The target is glucose-6-phosphate isomerase from Actinomycetes: MQPVPVVRHLDEVAEITWSDHRGRISFRTGIGDGTVPSADLCSGVARLEPGGWLALHRHAAPEVYQVLSGTGVVTLDGQQHEVGAGSAVYIPGNREHGIRNSGDGPLEFVYVYQTDSITDVDYVWSPAG

The starting binder is a nanobody, numbered sequentially along its chain: QVQLQESGGGLVQAGGSLRLSCAASGITISGRDVAWYRQTPGKQRERIAIILSDGDTDYVDSVKGRFTISRDDAKNTMYLQMNSLIPEDTAVYYCNLEKWSGIGPEDFWGRGTQVTVSS

Backbone model:
């Protein structure tokens, strides 16, 4: 299947919520969710309510976060970094990372993976996280 | 290509012990939660023990104190030590691995090994 240009609005995309020992996070993947042919890039918007987080992990696909609103702490290769609206985070492939909401309001960020589909991203969880 | 292979089952007298092993191929168990389930005919599989990627464990009440789950990530193998076995432990035992993608976890299963506890 050849990829074709597409425009999607996130309110048309299913929300996925993870709420367990690996984190408390929700997200909508507008590009690369497996329902429309696409390649090379996936993108969506994630939301962490106050107290929300995603445990330390790695995956082969490189990733970028672009923080839209709220405040958080990103852990990259064991080092913590404060982030807020306007922060950009680059995560090379197979580098350990995680994120938590450190504020009183929602933390929202765009994520972009360099891969064909979010179903291709193999999460490897860290022992400490 | 993910394969899980259980071994160590068999017939044992009540009060005895068995050690089950589960070897993984086509995937590493490091960074993943792995578990043991069991099933008797006509009933649903029951998770009886889990060991998380960080080493934390949890057990159902019926095996707590008697069974111990462990992992050896360097050998890509998990184990279930079963002590003080009773006839009610008779079942097919399955190992389980969770693989996480961007849409969440997917379970992979071994083909199972029979454990029979005679009185």
């Amino acid at each position: 299947m050849q990829p074709v240009p597409v425009v999607r609005h996130l309110d048309e995309v299913a929300e996925i919520t993870w709420s367990d020992h690996r984190g408390r996070i929700s997200f909508r993947t507008g590009i690369g969710d497996g329902t429309v042919p696409s390649a090379d890039l996936c993108s969506g918007v994630a939301r962490l309510e106050p107290g929300g987080w995603l445990a330390l992990h790695r995956h082969a696909a490189p990733e970028v976060y672009q923080v839209l609103s709220g405040t958080g702490v990103v852990t990259l290769d064991g080092q913590q970094h404060e982030v807020g609206a306007g922060s950009a985070v680059y995560i090379p492939g197979n580098r350990e990372h995680g994120i938590r909401n450190s504020g009183d309001g929602p933390l929202e960020f765009v994520y972009v993976y360099q891969t064909d589909s979010i179903t291709d991203v193999d999460y490897v969880w860290s022992p400490a996280g | 290509q993910v394969q899980l292979q259980e071994s160590g089952g068999g017939l044992v007298q009540a009060g005895g012990s068995l050690r089950l092993s589960c070897a993984a191929s086509g995937i590493t168990i490091s960074g993943r939660d792995v578990a043991w389930y069991r099933q008797t005919p006509g009933k649903q599989r029951e998770r009886i023990a889990i060991i998380l990627s960080d080493g934390d464990t949890d057990y159902v009440d019926s095996v707590k104190g008697r069974f111990t789950i462990s992992r050896d990530d360097a050998k890509n193998t998990m184990y279930l030590q079963m002590n003080s076995l009773i006839p009610e432990d008779t079942a097919v035992y399955y190992c389980n691995l969770e693989k996480w993608s961007g849409i969440g976890p997917e379970d992979f299963w071994g083909r199972g090994t029979q454990v029979t506890v005679s009185s």

Every structure and binding outcome described here is a computed prediction rather than a measurement.

## Positions 31 and 32

Isoleucine replaces Gly31 and asparagine replaces Arg32 in the binder's CDR1. The glycine pairs backbones with target Trp125, and the arginine forms a salt bridge with target Asp122. These edits sharply lower predicted affinity. Ile31 meets target Val124, but both original bonds disappear, which probably outweighs that packing.

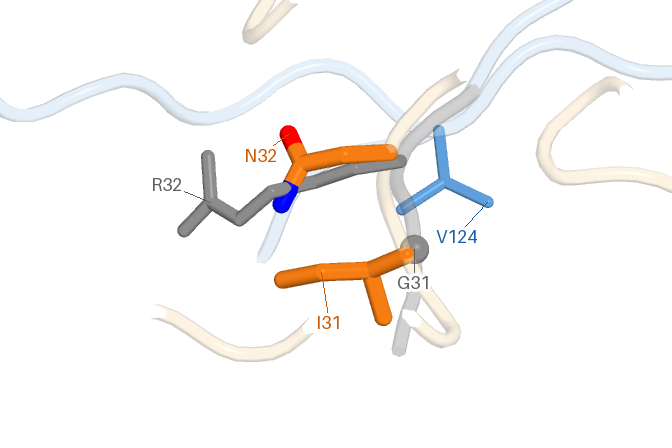
Isoleucine at 31 and asparagine at 32 near target Val124, with the old binder overlaid, old side chains gray, new ones orange and target residues blue. Only one of the repeated predictions is pictured each time, with dashes for its possible hydrogen bonds; the text goes by what most predictions agree on, which may be fewer bonds.

## Position 57

Isoleucine replaces Thr57, a CDR2 residue with no lasting target contact. This is likely a better binder, and it becomes the parent sequence. Ile57 makes no lasting contact either, but binder Ser53 now hydrogen-bonds to target His21 and rests against target Trp125, suggesting an indirect effect on the loop.

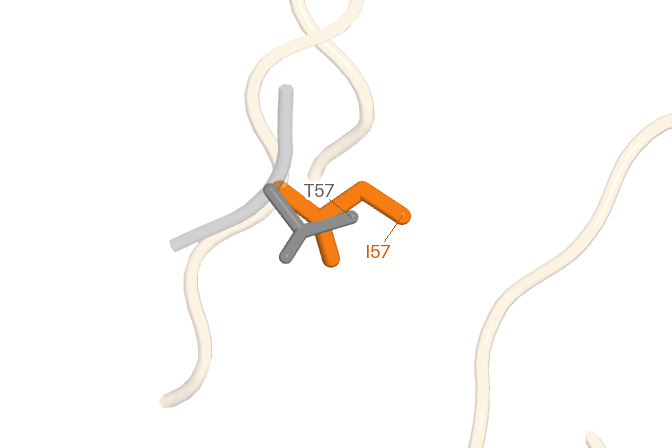
Isoleucine at 57, with no target residue close enough to draw.

## Positions 99 and 104

In CDR3, asparagine replaces Lys99, which lies against target Asp122, and lysine replaces Gly104, which grazes target Trp18. Versus the parent sequence, this variant is predicted to bind far worse. No reliable binding arrangement emerges, and neither edit can be singled out.

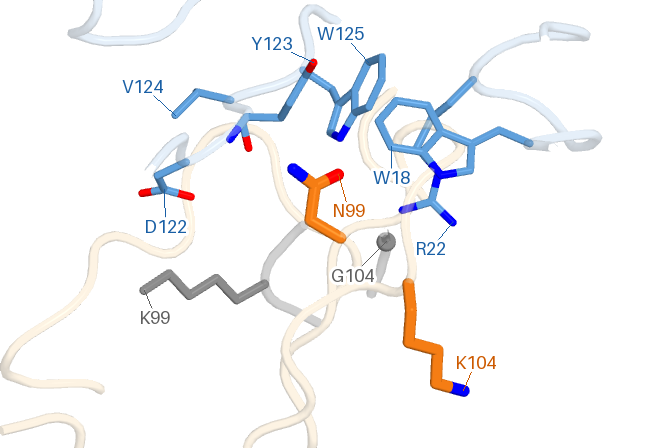
Asparagine at 99 and lysine at 104, overlaid on the parent pose near target Trp18 and Asp122.

## Position 105

Threonine replaces Pro105, a CDR3 residue without a consistent target contact. The edit is worth a look because it impairs predicted binding despite adding a contact with target Trp18. Binder Asp33 loses its salt bridge to target Arg22, and binder Ser101 and Gly102 release target Thr119 and Ile118. Perhaps proline was steadying this loop.

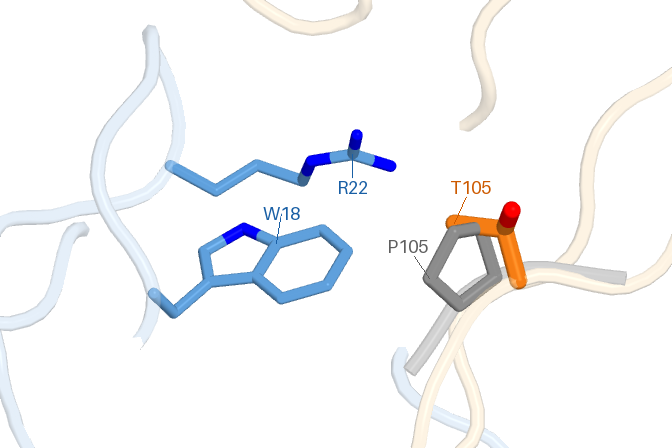
Threonine at 105 beside target Trp18 and Arg22.

## Positions 30 and 32

Proline replaces Ser30, which brushes target Val124, and tyrosine replaces Arg32, the partner of target Asp122. The pair greatly lowers predicted affinity and leaves the binder's placement uncertain. Losing the positive charge is a plausible cause, though proline may also distort CDR1.

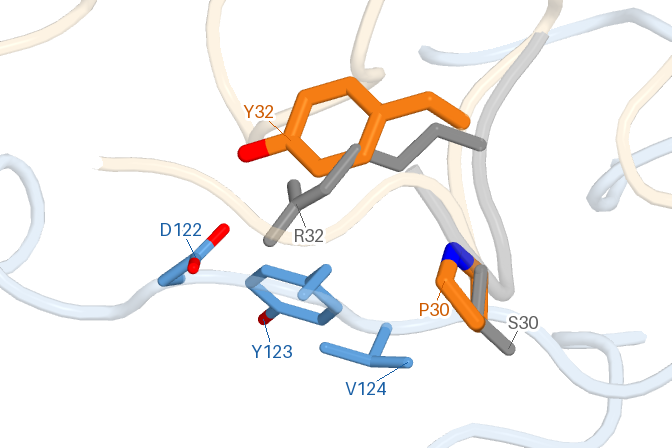
Proline at 30 and tyrosine at 32, overlaid on the parent pose near target Asp122 and Val124.

## Positions 54 and 102

Asparagine replaces Asp54 in CDR2, which touches target His21 and pairs backbones with target Ala128. Proline replaces Gly102 in CDR3, whose backbone bonds to target Ile118. The variant is likely a stronger binder, and both edits carry forward.

Asn54 only skims the target, while Pro102 nestles among target Phe27, Tyr113, Ile118 and Tyr123, and binder Trp100 gains target Phe27. A rigid, nonpolar ring plausibly suits this largely aromatic pocket, although the two edits are not separated.

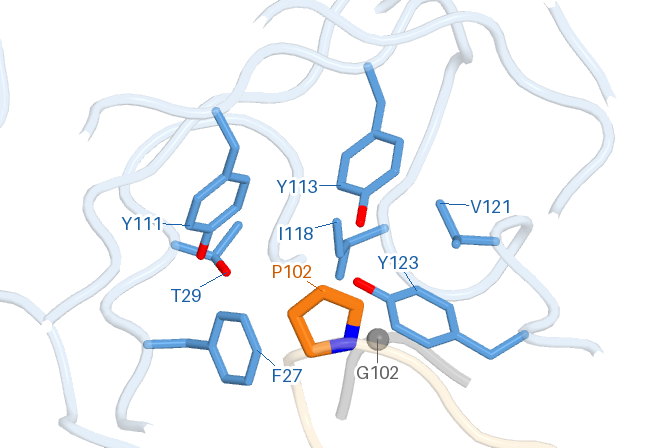
Proline at 102 among target Phe27, Tyr113, Ile118 and Tyr123.

## Positions 31 and 103

Lysine replaces Gly31, the backbone partner of target Trp125, and threonine replaces Ile103, which sits against target Ile118 and Thr119. Versus the parent sequence, modelled binding is much weaker, with no dependable pose. Lysine may crowd CDR1, or threonine may offer too little nonpolar surface.

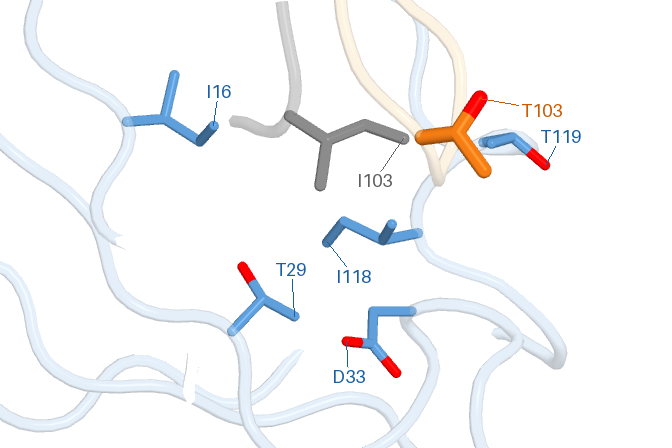
Threonine at 103, overlaid on the parent pose near target Ile118 and Thr119.

## Positions 101 and 103

Tryptophan replaces Ser101, which contacts target Val121, and serine replaces Ile103 beside target Ile118 and Thr119. These edits merit attention because they severely impair predicted binding. The complex is too uncertain to read, but extra bulk at 101 and lost hydrophobic packing at 103 are both plausible causes.

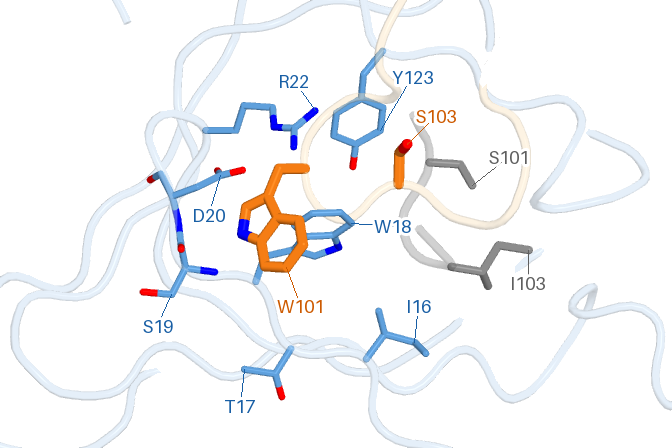
Tryptophan at 101 and serine at 103, overlaid on the parent pose near target Ile16, Trp18 and Tyr123.

## Position 32

Isoleucine alone replaces Arg32, which pairs with target Asp122. The edit lowers predicted affinity steeply. Ile32 merely grazes target Tyr123, and binder Trp100 loses its backbone bond to that tyrosine. Binder Lys99 takes up a salt bridge with target Asp122 without rescuing the variant, suggesting that the charge is needed at 32 specifically.

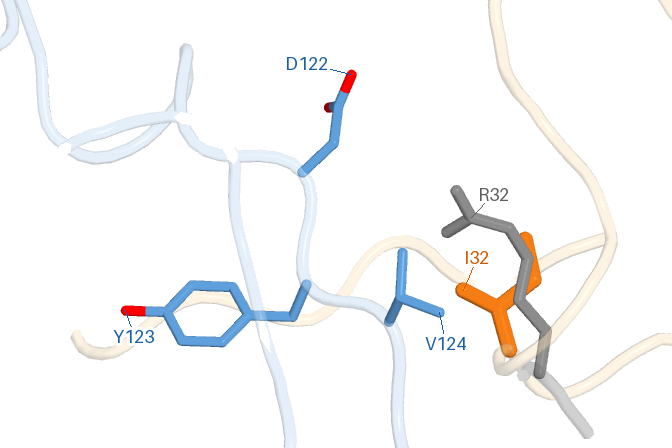
Isoleucine at 32 beside target Asp122, Tyr123 and Val124.

## Positions 32 and 102

Asparagine replaces Arg32 opposite target Asp122, and glutamate replaces Pro102 in the target's aromatic pocket. This is likely a far poorer binder than the parent sequence, and it has no trustworthy pose. Removing a charge pair and pushing a carboxylate into nonpolar surroundings could each contribute.

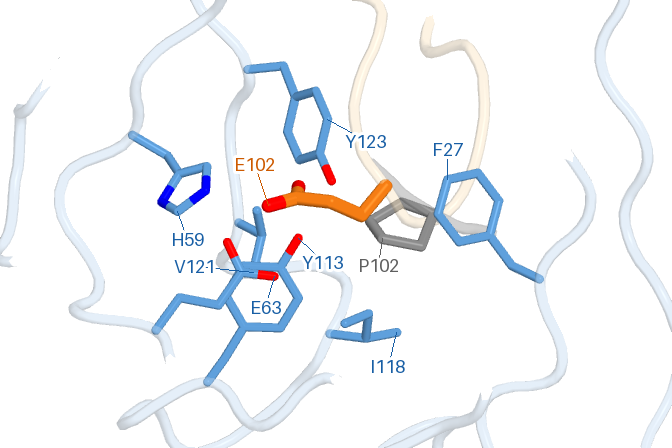
Glutamate at 102, overlaid on the parent pose near target Phe27, Tyr113, Ile118 and Tyr123.

## Positions 31 and 53

Aspartate replaces Gly31, which bonds to the backbone of target Trp125, and tyrosine replaces Ser53, which contacts target His21 and Trp125. Versus the parent sequence, the variant is expected to bind worse. Yet Asp31 keeps the backbone bond and adds a salt bridge to target Arg58, while Tyr53 spreads across target His21, Arg22 and Trp125 through Pro127. These richer contacts do not explain the decline.

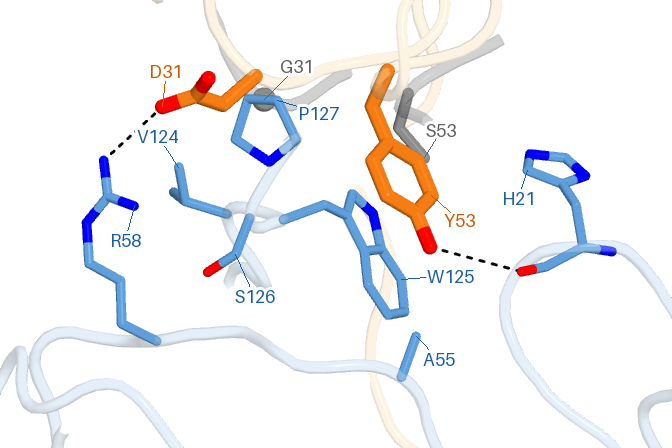
Aspartate at 31 and tyrosine at 53 near target His21, Arg58, Trp125 and Pro127.

## Position 33

Lysine replaces the binder's Asp33, a CDR1 residue hydrogen-bonded to target His21. The edit is instructive because it badly impairs predicted binding by itself, leaving no well-defined complex. The charge reversal probably forfeits that bond and brings repulsion from nearby target Arg22.

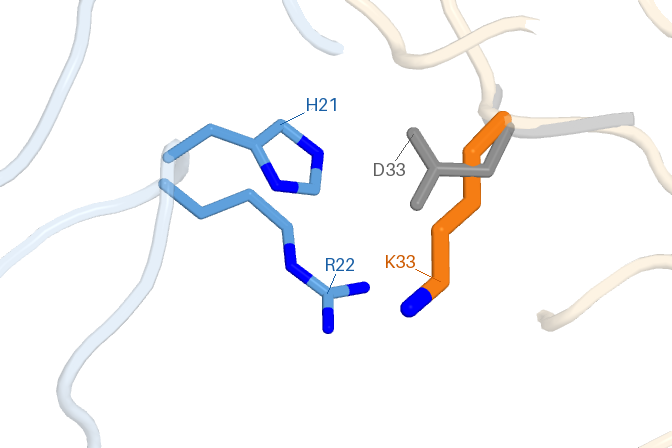
Lysine at 33, overlaid on the parent pose beside target His21 and Arg22.

## Positions 32 and 105

Lysine replaces Arg32, the partner of target Asp122, and threonine replaces Pro105, which by now touches target Trp18. Together they raise predicted affinity, and both join the parent sequence.

Lys32 preserves the salt bridge and Thr105 keeps the tryptophan contact. Binder Pro102 gains a backbone hydrogen bond to target Trp18, and binder Ile103 reaches the target's Asp33. Threonine alone was unfavorable earlier, so either lysine supplies the gain or the altered loop now accommodates threonine.

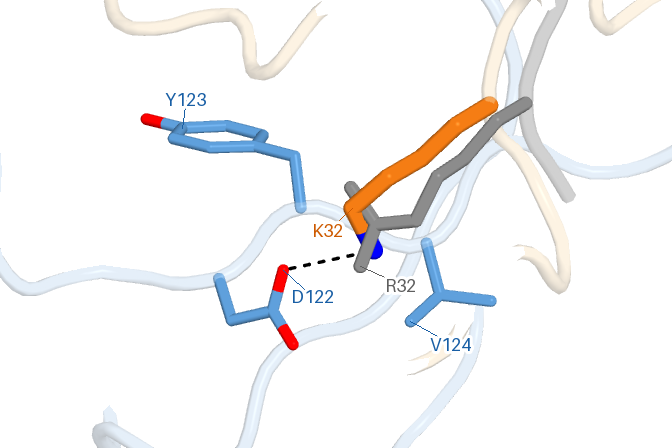
Lysine at 32 beside target Asp122, Tyr123 and Val124.

## Positions 33 and 102

Leucine replaces binder Asp33, which bonds to target His21, and glutamate replaces Pro102, which contacts target Trp18, Phe27, Ile118 and Tyr123. The result is likely a much poorer binder, with no credible placement. Each edit seems mismatched, one nonpolar at a polar site and the other charged at a nonpolar one.

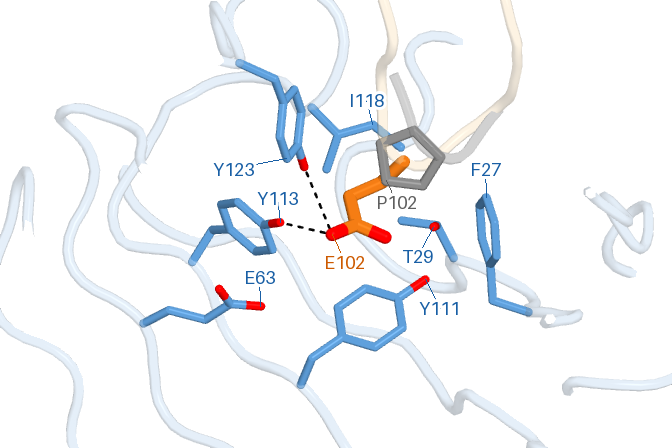
Glutamate at 102 near target Phe27, Ile118 and Tyr123.

## Positions 52 and 102

Phenylalanine replaces Leu52, which leans on target His21 from CDR2, and serine replaces Pro102 in the aromatic pocket. Versus the parent sequence, predicted binding is weaker. Phe52 still meets the histidine, and Ser102 retains target Trp18 and Phe27 but loses Ile118 and Tyr123. A less well filled pocket may be responsible, though phenylalanine could contribute.

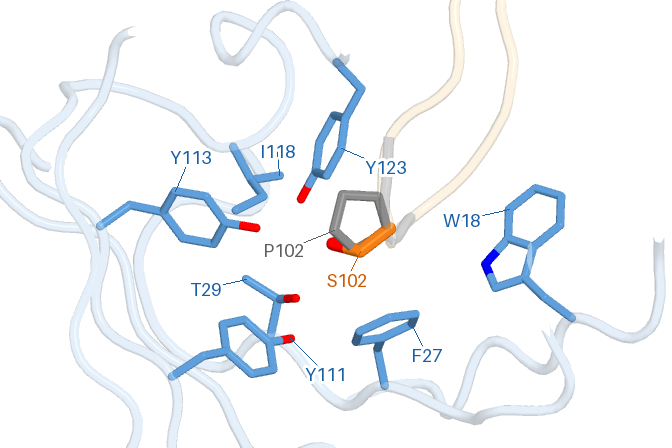
Serine at 102 near target Trp18, Phe27, Ile118 and Tyr123.

## Positions 54 and 104

Aspartate replaces Asn54, which now touches target His21 and pairs backbones with target Ala128, and threonine replaces Gly104, at the edge of target Trp18. The pair deserves a look because it strongly impairs predicted binding. Asp54 loses the backbone bond, Thr104 meets target Thr119, and binder Trp100 loses its packing against target Phe27, Tyr123 and Trp125. Since earlier parents tolerated Asp54, I suspect a side chain at 104 reshapes CDR3, though neither edit is isolated.

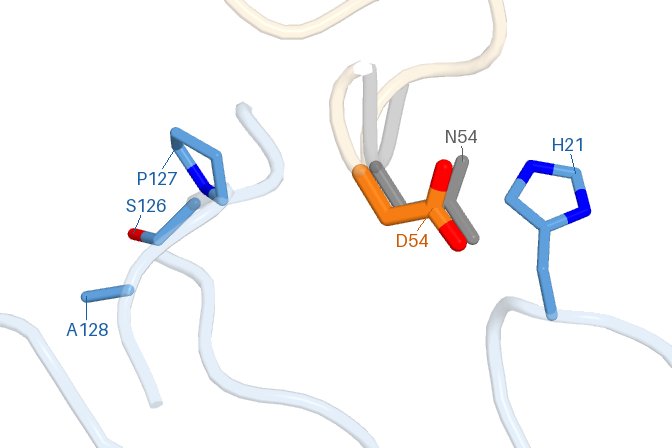
Aspartate at 54 near target His21, Pro127 and Ala128.

## What the target wants

The best design carries Lys32, Asn54, Ile57, Pro102 and Thr105. It is predicted to bind far better than the start, with a confidently modelled interface: QVQLQESGGGLVQAGGSLRLSCAASGITISGKDVAWYRQTPGKQRERIAIILSNGDIDYVDSVKGRFTISRDDAKNTMYLQMNSLIPEDTAVYYCNLEKWSPIGTEDFWGRGTQVTVSS

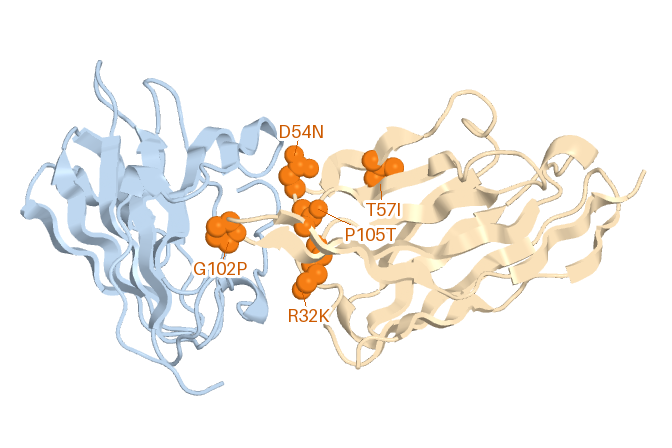
The final complex, with the target pale blue, the binder pale orange and changed side chains as orange spheres.

The predictions favor a positive charge at binder position 32 facing target Asp122, and aspartate at 33 to bond with target His21. In CDR3 they favor a hydrophobic core: Trp100 against target Trp18, Arg22, Phe27, Tyr123 and Trp125, Pro102 in the aromatic pocket, and Ile103 on target Ile118 and Thr119. Leu52, Ser53 and Asn54 surround target His21, and Ile57 appears to help indirectly.

They argue against a neutral residue at 32 or lysine at 33. More tentatively, since the evidence comes from paired edits, they favor keeping glycine at 31 and 104, lysine at 99 and a small residue at 101, and avoiding charged or polar side chains at 102 and 103.